The target is a DUF4404 family protein from Alcaligenaceae.

Target sequence: MTIVKSDGGIVDACAEQAALLSKRAHKEALSGAALDAEVAALLDGFRQQIGRSGSDVEPEDVTRKLATRLRLYADTLYDEMPEAKEVLLRLAEGVERQEA

Starting minibinder: MERRERRERRRELILRILPILIDVLLDSFDANPASLEEIKRYVKYWYRRFKRSDPGEVVRIFRLLVA

Backbone model:
């Protein structure tokens, strides 16, 4: 199934990147400074992608949609995978915090 | 060993397809707190259901859910 997105698929792309790091964190039991660096790098990437989205897409709307998606992943898909869940929740918080 | 691999492959399948379902649901419902809780329960139900299903059945059911 193909869905045409008003944001050009930015939320989908960022969520996929978040899911990849989360799965890696689960498999490798990432923690501490290494995890912090990966989360920070991914947040920088999200901010760049959101900032390049063009005039047709509101950054705050993309940010809100992404944060919502990541929290749903954490609470449903990765609820029993603590390292993955933590990554998703930290990314969601980080994305929203850039607005404050 | 082989059972462990089958479980991992099924989990990976579920993690590839359920994000699509989440996306469809978020597009279909308002993002108010009550709707988000219902979406959460719905996705958790299907995750548990898919964990007990073979991969062929998972794909078949998923296609019906997003159709």
């Amino acid at each position: 199934m193909t869905i045409v997105k008003s944001d050009g698929g930015i939320v989908d792309a960022c969520a996929e990147q978040a899911a990849l790091l989360s799965k890696r964190a689960h498999k490798e039991a990432l923690s501490g400074a290494a995890l912090d660096a990966e989360v920070a790098a991914l947040l920088d990437g999200f901010r760049q992608q959101i900032g390049r989205s063009g005039s047709d897409v509101e950054p705050e709307d993309v940010t809100r949609k992404l944060a919502t998606r990541l929290r749903l992943y954490a609470d449903t898909l990765y609820d029993e995978m603590p390292e993955a869940k933590e990554v998703l929740l930290r990314l969601a918080e980080g994305v929203e915090r850039q607005e404050a | 060993m082989e059972r462990r691999e089958r479980r991992e492959r099924r989990r990976e399948l579920i993690l590839r397809i359920l994000p699509i379902l989440i996306d469809v649901l978020l597009d279909s419902f308002d993002a108010n707190p009550a709707s988000l809780e219902e979406i959460k329960r719905y996705v958790k139900y299907w995750y548990r259901r898919f964990k007990r299903s073979d991969p062929g059945e998972v794909v078949r059911i998923f296609r019906l859910l997003v159709a």

All structures and effects of sequence changes below were predicted computationally, not measured.

## Step 1: E12→R, I20→V, V43→T

Binder E12 formed a salt bridge with target K27, V43 rested on target T76, and I20 had no stable contact. The variant's predicted binding was far weaker than that of the running best, the starting design. The binder shifted, T43 moved to target L72, and R12 found no partner. Reversing the charge facing a lysine may have hurt, though the replacements were not tested separately.

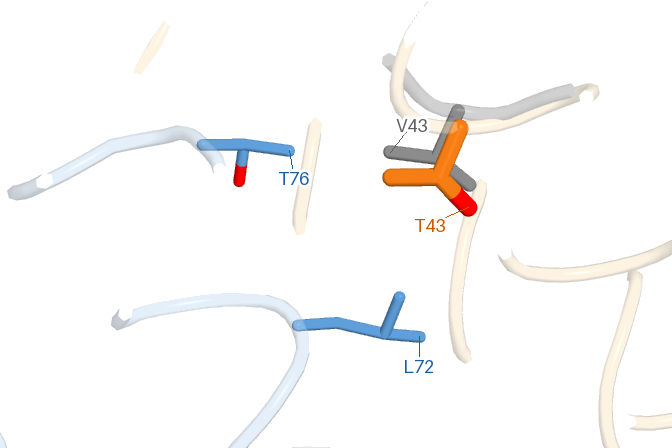
V43→T near target L72 and T76, with the old binder overlaid on the new pose (old side chain gray, new orange, target residues blue). The close-ups each come from a single predicted structure, whose polar contacts are dashed; only those that persist from model to model count as bonds in the text.

## Step 2: D23→N, L36→A

Binder D23 paired with target K5 and R69, while L36 lay against target T68. In the model, these replacements appeared to impair binding severely. N23 hydrogen-bonded to target R69, and A36 only grazed the surface. The cost could reflect lost packing, lost charge or both.

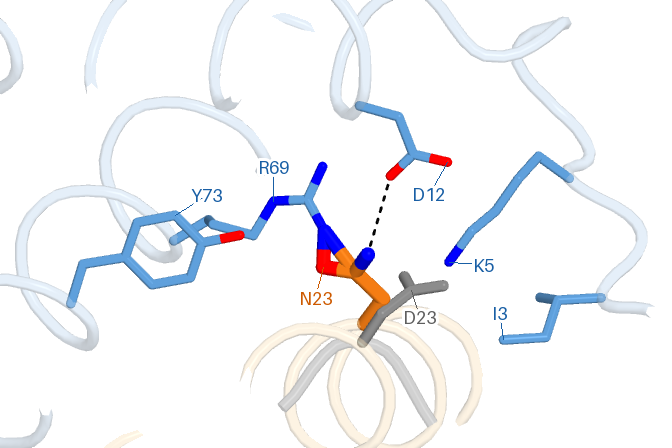
D23→N among target K5, D12, R69 and Y73.

## Step 3: R11→W, L36→R

Binder R11 touched target M81, and L36 touched target T68. After both replacements, the complex was predicted to form far less readily. No reliable pose emerged, so contacts cannot explain the loss.

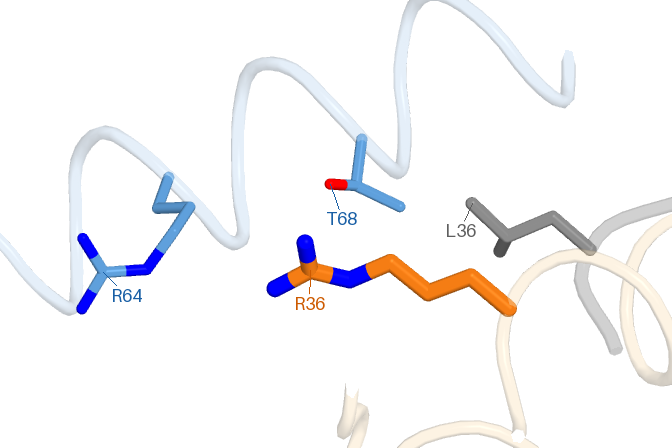
L36→R beside target R64 and T68.

## Step 4: L26→H, K40→E

Binder L26 nestled against target T68, R69 and L72, and K40 made a salt bridge with target D75. With these replacements, predicted binding weakened sharply. The binder could not be placed with confidence. Plausibly, histidine suited the greasy contact poorly and glutamate repelled the target's aspartate.

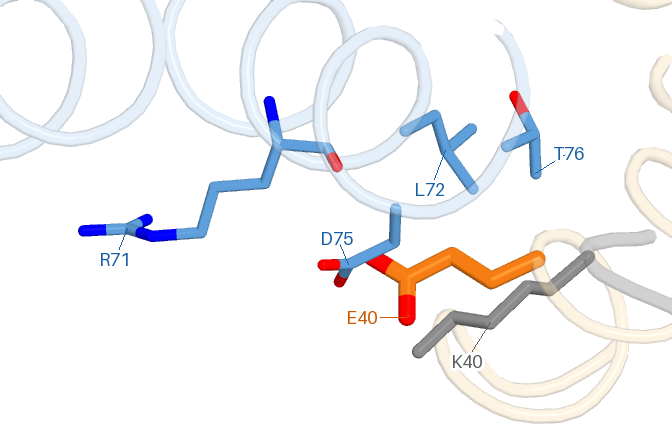
K40→E overlaid on the earlier pose, near target L72, D75 and T76.

## Step 5: L18→W, D23→W, V66→I

Binder L18 leaned on target L77, D23 bridged target K5 and R69, and V66 brushed target M1. Predicted engagement of the target waned greatly. There was no trustworthy pose, but two tryptophans may have crowded the contact face of the binder's first helix.

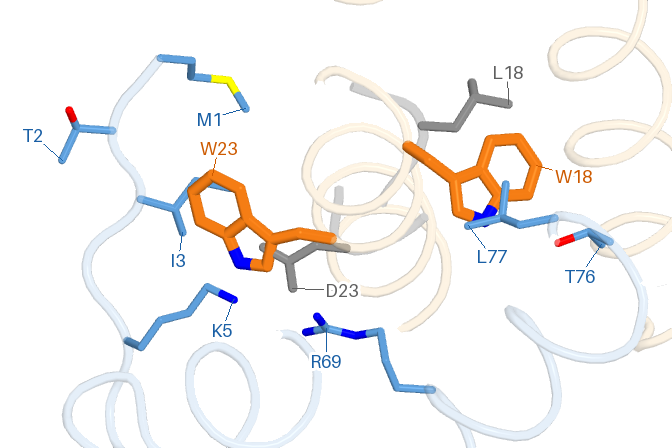
D23→W and L18→W overlaid on the earlier pose, with target K5, R69, T76 and L77.

## Step 6: P19→Q, A31→D

Binder P19, in helix 1, sat against target Y73 and L77, while loop residue A31 had no lasting contact. Computed binding was stronger, and this variant became the running best.

Q19 kept the packing and added a hydrogen bond to target E16, and D31 formed a salt bridge with target R64. Other polar contacts rearranged, with binder D23 leaving target K5 and bonding to target Y73. Either new interaction could have helped, as could removing a proline from a helix.

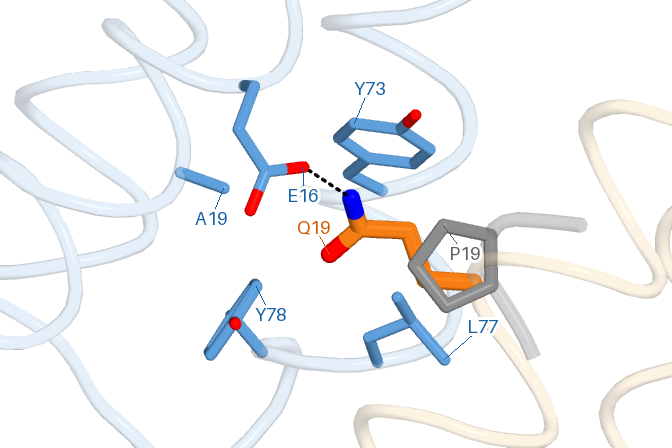
P19→Q with target E16, Y73 and L77.

## Step 7: E12→W, L15→R

Binder E12 now only skimmed target K23, while L15 lay on target L77 and Y78. As modeled, the pair appeared to impair binding. Both new side chains reached target Y78 and M81, but binder R11 lost target M81 and binder Q19 lost target L77. The larger residues may have displaced useful neighbors.

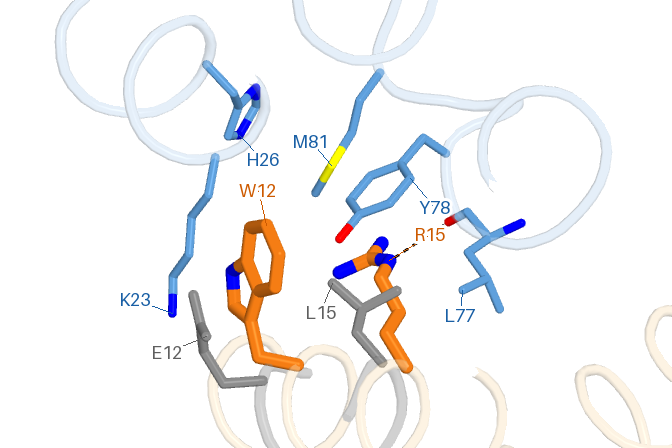
L15→R and E12→W near target K23, L77, Y78 and M81.

## Step 8: R4→G, R11→L, V59→E

Of these binder residues, only R11 consistently touched the target, at M81. The resulting complex was predicted to form less readily. L11 kept that contact and the other two gained none, leaving the loss unexplained. Glycine may have destabilized helix 1.

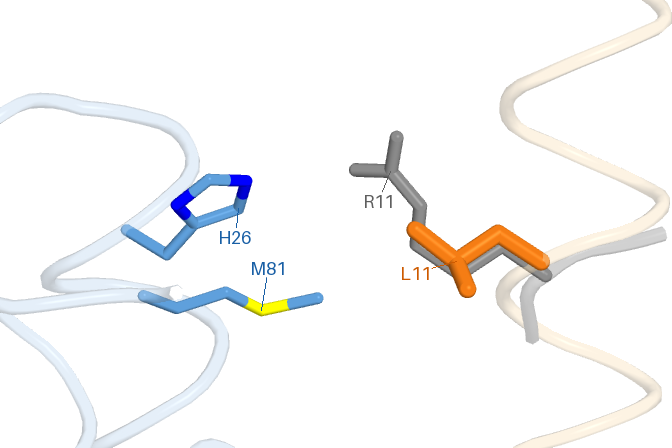
R11→L beside target H26 and M81.

## Step 9: L26→T, Y47→L

Binder L26 pressed against target R69 and L72, and Y47 against target L77. With these replacements, predicted binding weakened. Both smaller side chains scarcely reached the target, suggesting that at least one site needed its original bulk.

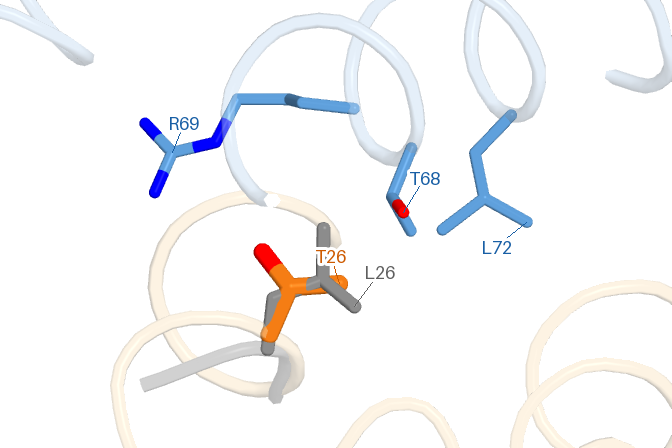
L26→T facing target T68, R69 and L72.

## Step 10: R11→E, I22→T, V24→R

Along binder helix 1, R11 touched target M81, I22 met target L72, Y73 and L77, and V24 had no regular partner. Predicted engagement intensified, and all three replacements were carried into the running best.

E11 stayed on target M81, T22 kept target L72 and Y73, and R24 remained off the interface. Elsewhere, binder L15 reached target M81, K44 regained a salt bridge with target D79, and Y47 hydrogen-bonded to the backbone of target L77. The smaller threonine may have let the helices settle better, but no replacement can be credited alone.

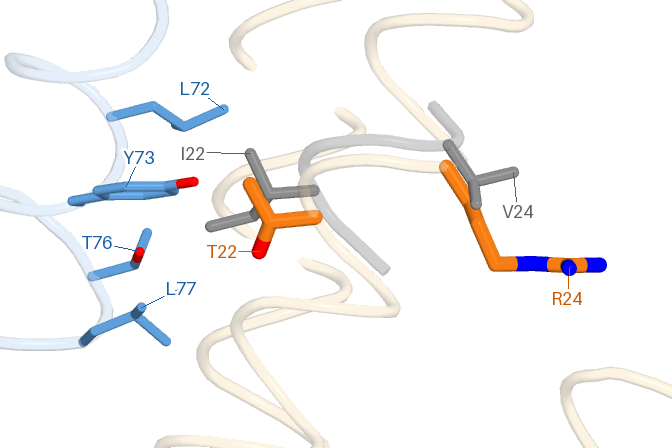
I22→T and V24→R, with target L72, Y73, T76 and L77.

## Step 11: T22→I, K40→A, Y47→W

Binder T22 touched target L72 and Y73, K40 lay across target L72 and T76 while pairing with D75, and Y47 held target L77. Predicted binding was far weaker than that of the running best. I22 regained target L77, but A40 lost the salt bridge and most packing, and W47 kept only the backbone bond. Binder K44 also released target D79, so a loosened helix 2 is a likely cause.

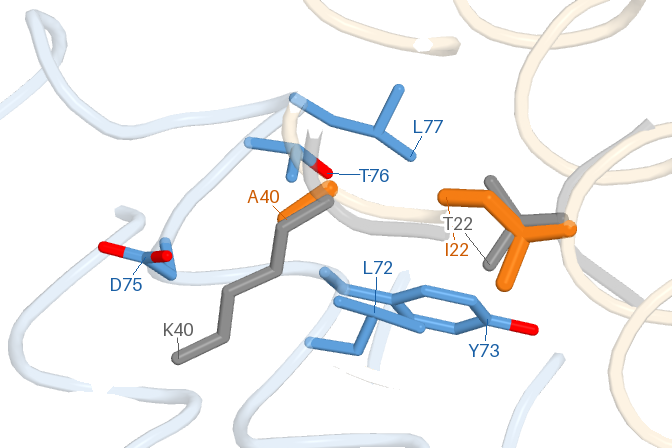
T22→I and K40→A against target L72, D75, T76 and L77.

## Step 12: L15→K, D23→N, K44→F

Binder L15 covered target L77, Y78 and M81, D23 bonded to target R69 and Y73, and K44 paired with target D79. The modeled combination appeared to impair binding greatly. N23 made hydrogen bonds to both partners, but the salt bridges from binder positions 23 and 44 vanished. Those losses, plus a lysine on a hydrophobic patch, probably contributed.

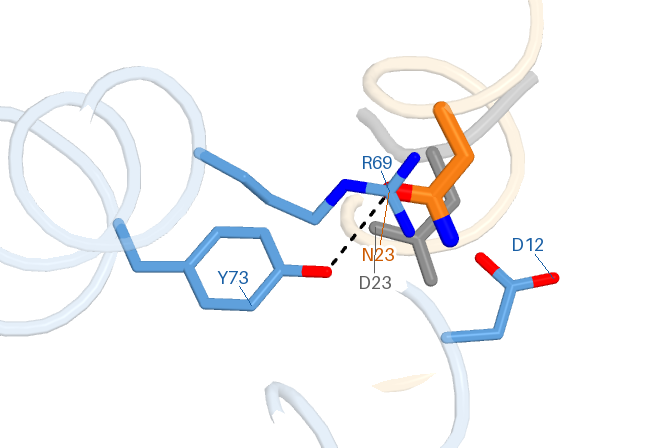
D23→N near target D12, R69 and Y73.

## Step 13: D23→N, D27→E, V43→I

Binder D23 and D27 both paired with target R69, D27 also reached target K5, and V43 sat on target T76. The complex was predicted to form about as readily, and the running best was retained.

N23 hydrogen-bonded to target R69 and Y73, I43 kept its packing, and E27 had no stable contact. These salt bridges thus seemed dispensable here, perhaps offset by relieving repulsion between binder D27 and target D12, or by new packing of binder F29 on target T68. This hints that the replacements accompanying D23→N mattered in steps 2 and 12.

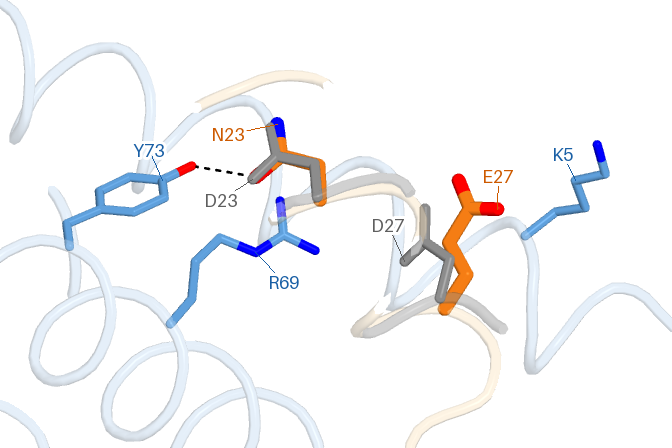
D23→N and D27→E with target K5, R69 and Y73.

## Step 14: E2→S, Q19→R, F62→Y

Binder Q19 hydrogen-bonded to target E16 and lay on target Y73 and L77, while binder E2 and F62 were off the interface. With these replacements, predicted binding fell steeply. R19 bonded to target Y78 instead of E16, and the binder lost its packing on target M81 and its backbone bond to target L77. Arginine may have been too long for this site.

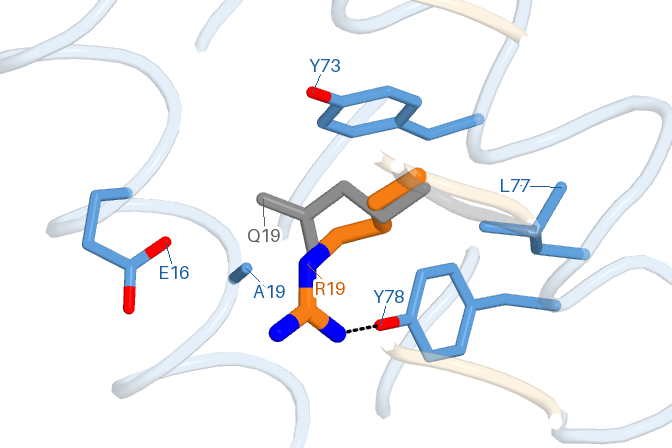
Q19→R among target E16, A19, Y73, L77 and Y78.

## Step 15: E11→F, D27→Q

Binder E11 touched target M81, and D27 bridged target K5 and R69. Modeled engagement waned. Q27 lost both bridges, and although F11 stayed on target M81, binder L15 left it and binder Y47 lost its backbone bond. Since step 13 tolerated losing those bridges, disturbance around F11 is a reasonable suspect.

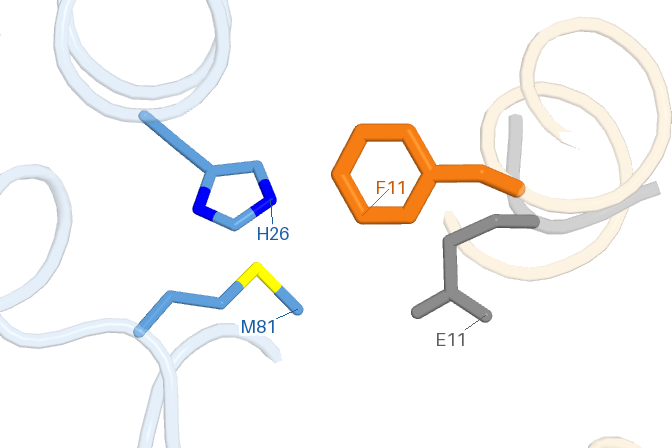
E11→F beside target H26 and M81.

## Step 16: R3→E, Y47→R

Binder R3 had no persistent contact, while Y47 both packed against target L77 and bonded to its backbone. Predicted binding was weaker than that of the running best. R47 kept the bond and paired with target E80, but the packing disappeared, as did the bridge from binder K44 to target D79. The new charge pair apparently did not repay those losses.

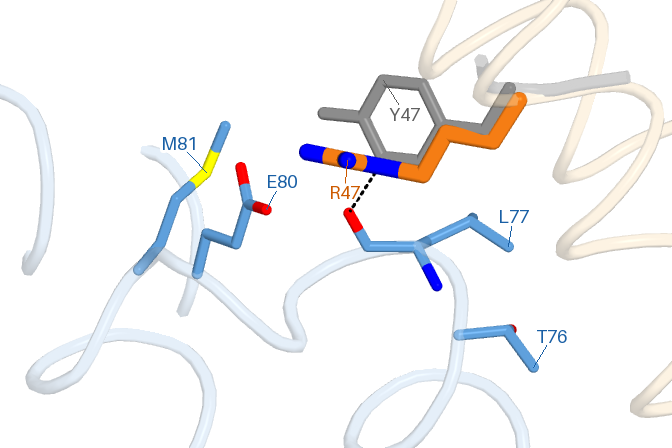
Y47→R near target T76, L77, E80 and M81.

## The final design and what the target wants

The overall best came from step 10 and carried R11→E, P19→Q, I22→T, V24→R and A31→D. Its predicted binding was far stronger than the starting design's, with a confidently modeled interface.

Final sequence: MERRERRERREELILRILQILTDRLLDSFDDNPASLEEIKRYVKYWYRRFKRSDPGEVVRIFRLLVA

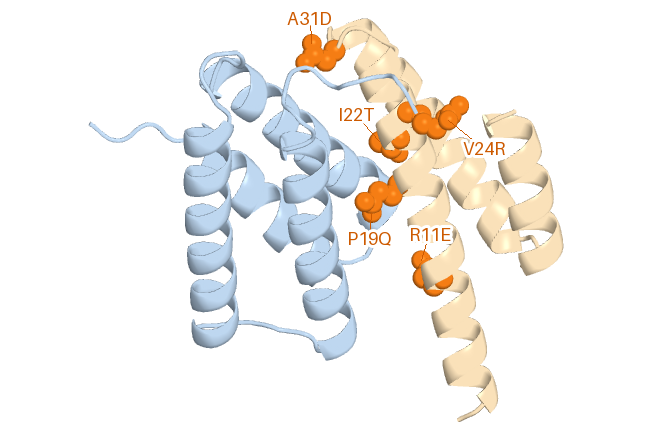
The final complex, with the target pale blue, the binder pale orange and side chains changed from the start as orange spheres.

The predictions favor two binder helices covering the target's largely nonpolar strip of L72, Y73, T76, L77, Y78 and M81. Binder L15, L18, L26, L36, I39 and V43 supplied aliphatic packing on and beside it, with a compact threonine at 22. Glutamine at 19 and tyrosine at 47 appeared well suited because each combined packing with a hydrogen bond.

Around that core, the predictions favor complementary charges. Binder K40, K44 and K51 faced target D75, D79 and E80, and binder R16 faced target E16. Binder D23, D27 and D31 met the target's basic K5, R69 and R64, although 23 and 27 tolerated change in one combination.

The predictions disfavored variants that shrank binder positions 26, 36 or 40, put positive charge at 15, 19, 36 or 47, removed the lysine at 40 or 44, or placed large aromatics at 11, 18 or 23. Every step combined replacements, so these preferences remain inferences.